# Substitutions in a nanobody against a bacterial ribosomal subunit interface protein

The target was a bacterial ribosomal subunit interface protein.

Target sequence: MIIQVNTDSSIENDDSLTAHVESVVEKALGRFSEKITRVEVHLHDENAHKPGDHDKRCVLEVRLAGLQPQAVTEHADTAHKSIAGACDKMKSLLDSLLGRLNKH

Starting nanobody, numbered sequentially along the chain: EVQLVESGGGVVQPGRSLRLSCAASGFSLRDYYMHWVRQAPGKGLEWIGNIGPLGDTYYNPSLKSLVTISRDDSTNTLYLQMNSLRAEDTAIYYCARSYVQIGDGFDEAEMDYWGKGTLVTVSS

The predicted pose of the binder on its target:
């Protein structure tokens, strides 16, 4: 599966972040790799200029062969936590969705 | 508290256009799939379309040339633009929220919150 990382200007998208995202996504979603054509990770700092508030938003979109894409959103105080939470939500969604389709 | 409030309904002549609004509170629209659904008198629910967290829209194929879904994240408001209205477009129009993209079928059970609806009557 192809993994793409997108950040806004408030989050530095360096090799370390990309490697971390790829590792977390593969660990969480790798068993669905025959169905997944593409994973897009969108990171945004919702409170980049606000004192005392930390709100990182991750939108994780999975493109599935022969199905509509699915997207989940996770907010957390760090980008790493938002990515991990989005991956957990997507894993649960895919387990449920693909389980229903296999019953056909 | 999550709330969805539709507005903009009323009596409109055939061939005219109408824009409906859905004001959301208690959550950010951009974090969910947001849907428009309608119910004509004596009929079941008909899914119109949705808009997802990344702004992509999906429409009921029978309606896609007649409607446009959009949202304004700064006002947390969802919109439905309807064009070339016909008498068969007379219905109560609802907005609804879900966590999932609804694939090739509408599933009412996937919606966790519904508005109360706004009535559109297309009459000459």
């Amino acid at each position: 599966m192809i993994i793409q990382v997108n950040t806004d200007s408030s989050i530095e998208n360096d090799d370390s972040l990309t490697a971390h995202v790829e590792s977390v996504v593969e660990k969480a979603l790798g068993r669905f790799s025959e169905k997944i054509t593409r994973v897009e990770v969108h990171l945004h700092d919702e409170n980049a200029h606000k004192p005392g508030d930390h709100d990182k938003r991750c939108v994780l979109e999975v493109r599935l062969a022969g199905l509509q894409p699915q997207a989940v959103t996770e907010h957390a105080d760090t980008a790493h936590k938002s990515i991990a939470g989005a991956c957990d939500k997507m894993k649960s969604l895919l387990d449920s969705l693909l389980g229903r389709l296999n019953k056909h | 508290e999550v709330q969805l409030v539709e507005s903009g309904g009323g009596v409109v002549q055939p061939g005219r256009s109408l824009r409906l609004s859905c004001a959301a509170s208690g959550f950010s629209l951009r974090d969910y799939y947001m849907h428009w659904v309608r119910q004509a008198p004596g009929k079941g629910l008909e899914w119109i379309g949705n808009i997802g967290p990344l702004g992509d829209t999906y429409y009921n194929p029978s309606l896609k040339s007649l409607v446009t879904i959009s949202r304004d994240d700064s006002t947390n408001t969802l919109y439905l633009q309807m064009n070339s209205l016909r008498a068969e477009d007379t219905a109560i129009y609802y907005c609804a929220r879900s966590y999932v993209q609804i694939g090739d079928g509408f599933d009412e059970a996937e919606m966790d919150y519904w508005g109360k609806g706004t009535l559109v009557t297309v009459s000459s």

All structures and binding changes here were predicted by computation, and none was checked experimentally.

## 1. Y99L

Y99L, in the binder's CDR3, was predicted to be neutral, so the starting design remained the running best. Tyrosine only grazed target A71, and leucine grazed A71 and L93. Trading one marginal contributor for another apparently mattered little.

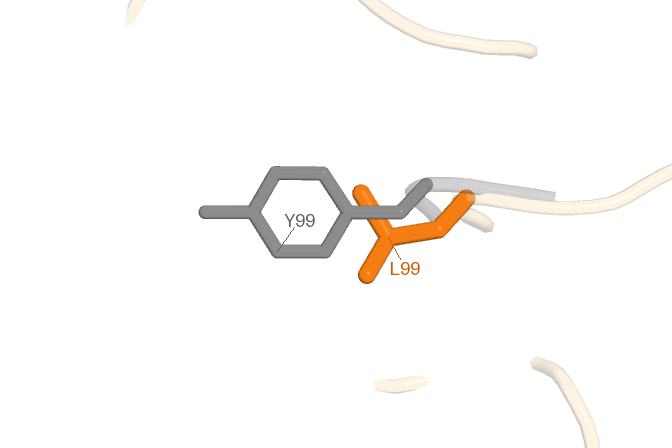
Y99L, with the old side chain in gray and the new in orange; target residues, blue in other close-ups, are too distant to appear. Throughout, dashed lines are the polar contacts of just the one model drawn; only those that persist from model to model count as bonds in the text.

## 2. Y58M

With Y58M in CDR2, the modelled interface improved, and this candidate became the running best. Tyrosine had only brushed target loop residue Q68, whereas methionine packed against it. The flexible, unbranched chain probably settled onto this surface more easily than a rigid ring.

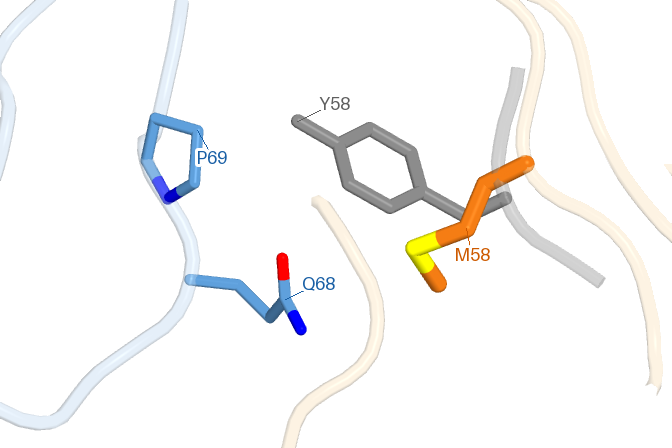
Y58M beside target Q68 and P69.

## 3. D31K

The CDR1 substitution D31K scored far below the running best. Aspartate had formed a salt bridge with target R57, a hydrogen bond to H75, and both packing and a backbone hydrogen bond with T73. The lysine candidate could not be placed reliably, plausibly because a positive charge now faced R57.

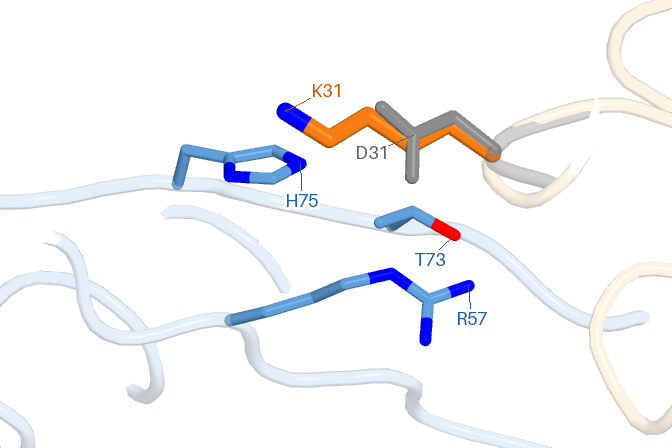
D31K laid onto the earlier design's pose, with target R57, T73 and H75.

## 4. D104L

Predicted binding was weaker with D104L in CDR3, and the substitution was dropped. Neither aspartate nor leucine touched the target consistently, so the contacts did not explain the loss.

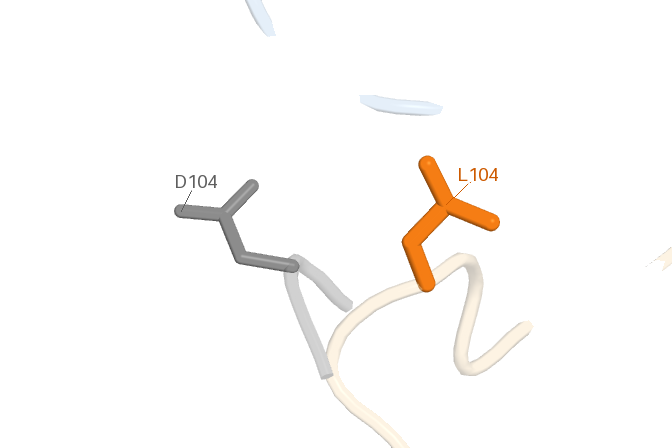
D104L, with the old binder laid onto the new pose and no target residue near enough to draw.

## 5. L54I

L54I in CDR2 was predicted to be strongly deleterious. Leucine had rested against target strand residues H42, V59 and E61, while isoleucine reached only V59 and E61. The two side chains are the same size, so branching closer to the backbone probably spoiled the fit.

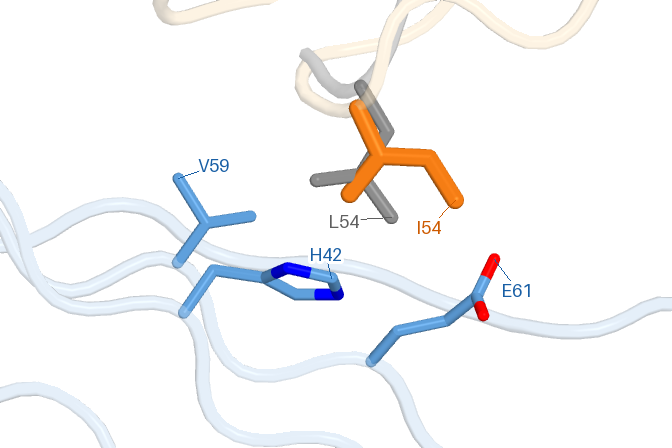
L54I with target H42, V59 and E61.

## 6. P53H

P53H, also in CDR2, gave stronger predicted binding and joined Y58M in the running best. Proline had contacted only target A71. Histidine packed against V59, A71 and V72, hydrogen-bonded to T73 and the A71 backbone, and made a backbone hydrogen bond with R57. Its flat ring with polar nitrogens seemed to suit a strand surface offering both small hydrophobic groups and hydrogen-bond partners.

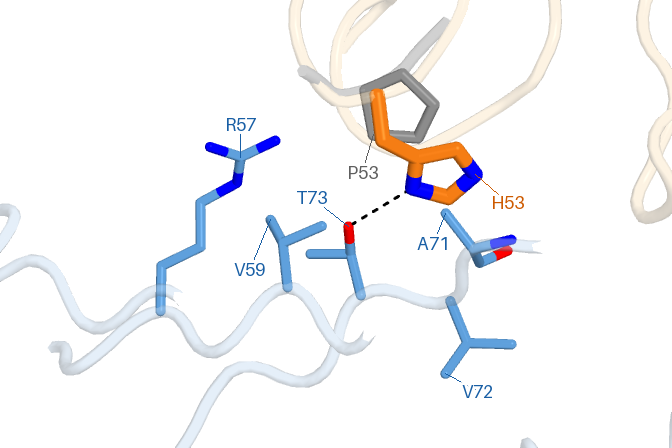
P53H among target R57, V59, A71, V72 and T73.

## 7. R30W

In CDR1, R30W was expected to hurt and was not kept. Tryptophan preserved the packing and backbone hydrogen bond with target R57 but lost arginine's salt bridge to loop residue E46. It also removed a positive charge near R57, though that relief apparently did not repay the lost ion pair.

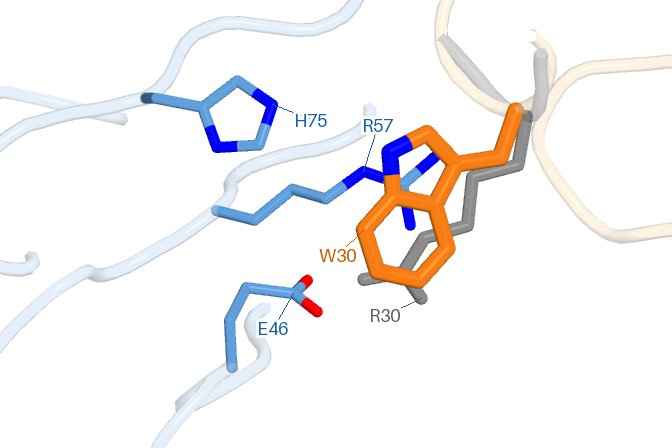
R30W with target E46, R57 and H75.

## 8. D31Q

The modelled interface deteriorated sharply with D31Q, leaving the running best unchanged. Aspartate had engaged target R57, T73 and H75, but the glutamine candidate had no dependable binding orientation. Since glutamine is neutral, charge repulsion alone was unlikely to explain this position's sensitivity. The missing negative charge or the extra length could have been responsible.

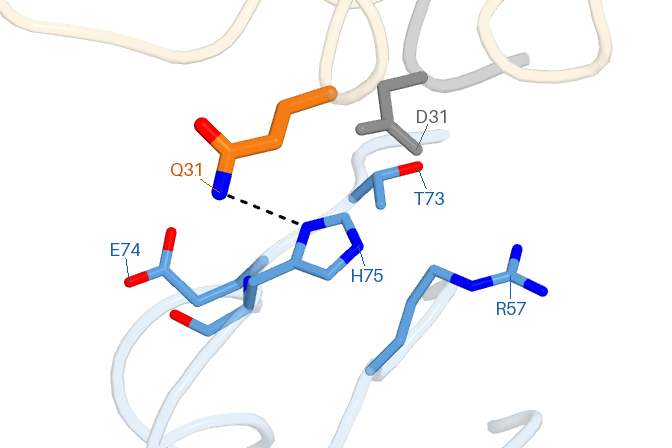
D31Q near target R57, T73, E74 and H75.

## 9. L54Y

L54Y scored far below the running best. Tyrosine retained leucine's packing against target H42, V59 and E61 and even added a hydrogen bond to H42, so the contacts alone did not account for the result. The larger ring may have fitted awkwardly, or its hydroxyl may have been costly to bury.

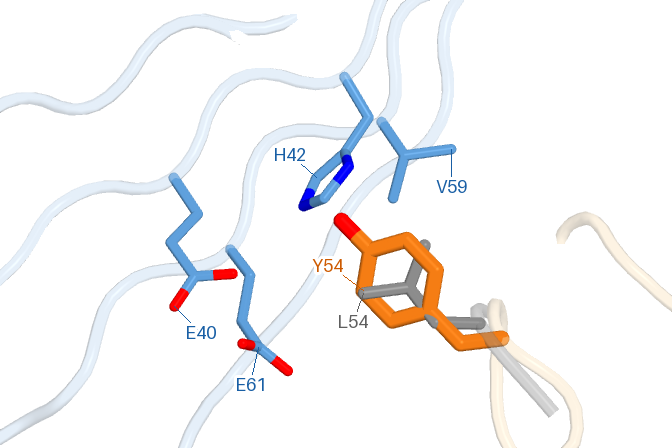
L54Y with target E40, H42, V59 and E61.

## 10. Y33M

Predicted binding became much weaker with Y33M in CDR1, so tyrosine stayed. It had hydrogen-bonded to the backbone of target A71, whereas methionine, lacking a hydroxyl, found no lasting contact. Binder G103 gained a backbone hydrogen bond to target Q68, which evidently did not compensate.

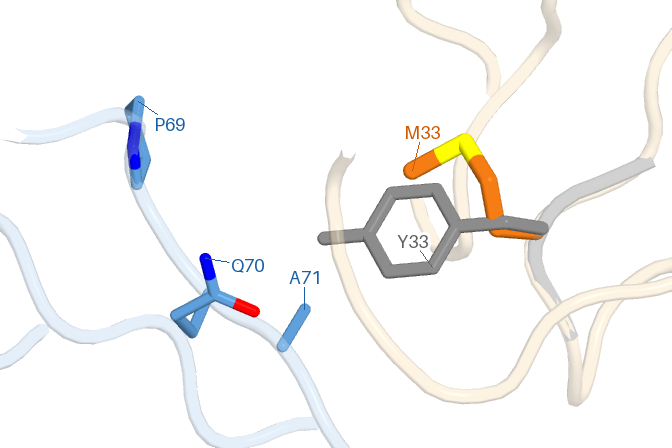
Y33M beside target P69, Q70 and A71.

## 11. H53L

H53L was predicted to be highly deleterious. Leucine packed against target V59, A71, V72 and T73 but made none of histidine's hydrogen bonds. Farther away, binder Y99 lost its packing against target L93, and binder E110 lost its salt bridge to target R100. Histidine's polar contacts may therefore have helped orient the whole nanobody.

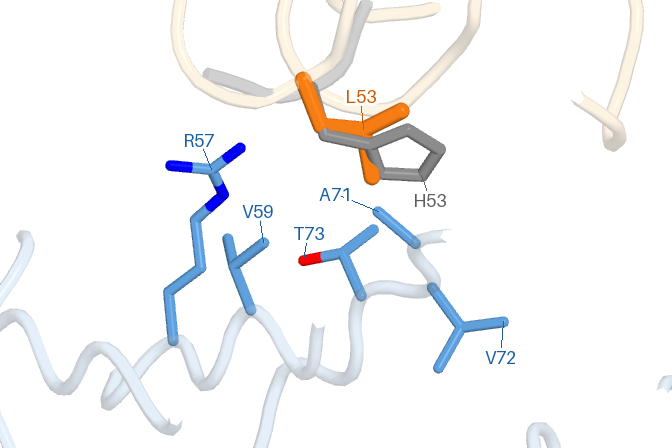
H53L among target R57, V59, A71, V72 and T73.

## 12. H53T

The H53T candidate scored far below the running best, and histidine was retained. In place of histidine's network around target A71 and T73, there was no trustworthy model of the complex. Threonine can form hydrogen bonds, but it was probably too short to span the same partners.

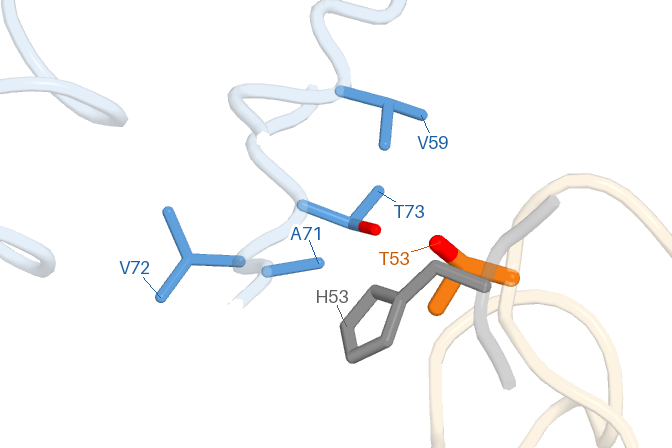
H53T with target V59, A71, V72 and T73.

## 13. Q101D

Q101D in CDR3 weakened predicted binding and was set aside. Like glutamine, aspartate packed against target Q68 and made a backbone hydrogen bond to Q70, and it added a hydrogen bond to Q68. These contacts offered no clear explanation, though partly shielding a charge from water may have carried a cost.

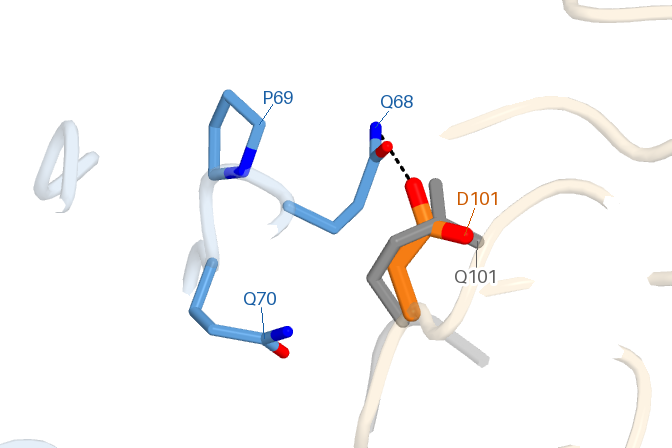
Q101D beside target Q68, P69 and Q70.

## 14. D31N

D31N was expected to hurt severely. Asparagine nearly matches aspartate in shape but cannot form its salt bridge with target R57, and the candidate had no reliable placement. Together with the lysine and glutamine results, this pointed to negative charge as the key property at binder position 31.

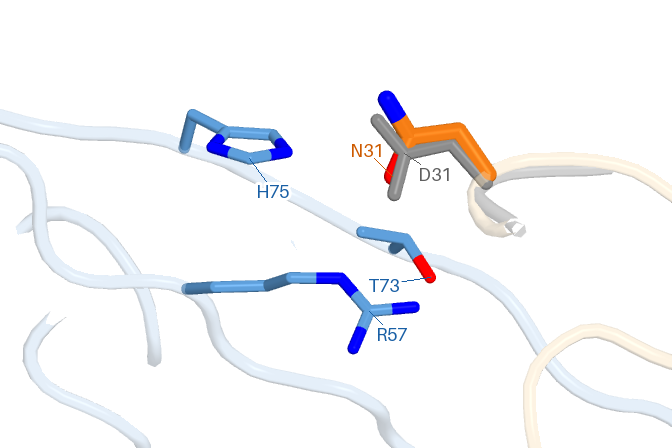
D31N laid onto the earlier design's pose, with target R57, T73 and H75.

## 15. L54W

With L54W, predicted binding was much weaker than for the running best. Leucine's fit against target H42, V59 and E61 gave way to an uncertain binding mode. Tryptophan was probably too bulky, consistent with the narrow shape preference suggested by isoleucine and tyrosine.

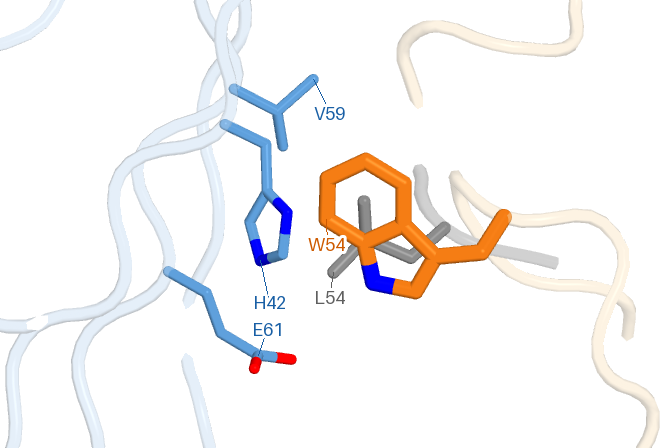
L54W with target H42, V59 and E61.

## 16. Y33N

The modelled interface deteriorated greatly with Y33N, which was not carried forward. Asparagine lost tyrosine's hydrogen bond to the target A71 backbone and made no stable contact, although binder I102 newly packed against target L97. Taken with Y33M, this suggested that the position needed both reach and a polar tip.

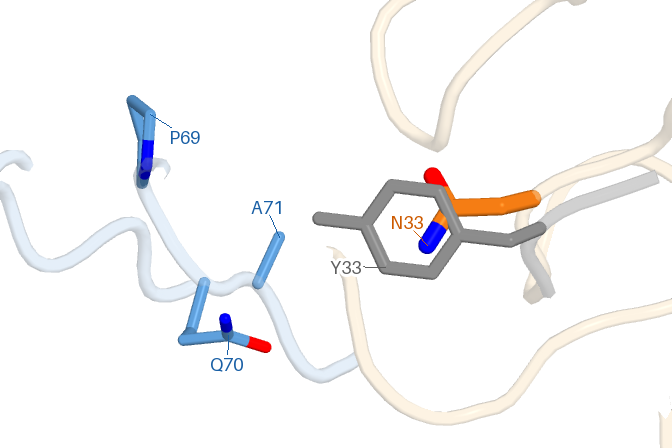
Y33N beside target P69, Q70 and A71.

## What the predictions favored

The best design overall carried P53H and Y58M. It scored far above the start, and its interface was predicted with confidence.

Final sequence: EVQLVESGGGVVQPGRSLRLSCAASGFSLRDYYMHWVRQAPGKGLEWIGNIGHLGDTMYNPSLKSLVTISRDDSTNTLYLQMNSLRAEDTAIYYCARSYVQIGDGFDEAEMDYWGKGTLVTVSS

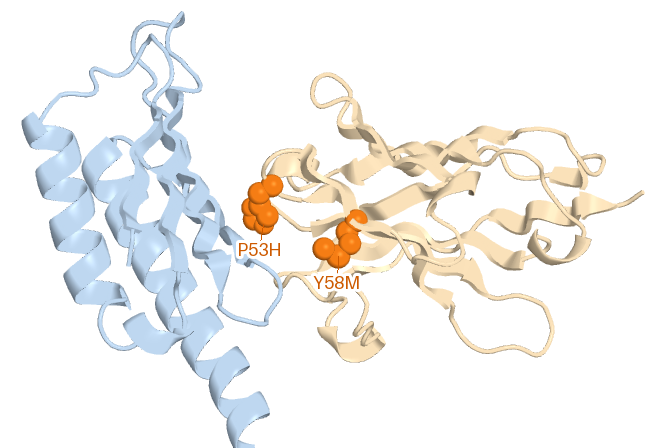
The final complex, with the target in pale blue, the binder in pale orange and the side chains changed by P53H and Y58M as orange spheres.

The predictions favored a binder whose CDR1 and CDR2 closely matched the target's strands, with positions 31, 33, 53 and 54 the most sensitive of those tested. Binder D31 supplied a negative charge for target R57, and binder Y33 reached the target backbone at A71. Binder H53 combined packing with hydrogen bonds around target V59 and A71 to T73, while binder L54 offered the preferred hydrophobic shape for target H42, V59 and E61.

Around that core, the models preferred binder R30 opposite target E46, with a flexible M58 and a neutral Q101 against target Q68. The final model also placed binder Y99 and V100 against target helix residue L93 and paired binder E110 with target R100, though V100 and E110 were never substituted.

The predictions argued most strongly against neutralizing or reversing the charge at binder position 31, shortening Y33, giving position 53 a purely hydrophobic or small side chain, and changing the branching or bulk of L54. Extra hydrogen bonds did not rescue L54Y or Q101D, and D104L showed that even a residue without a steady target contact could matter to predicted binding.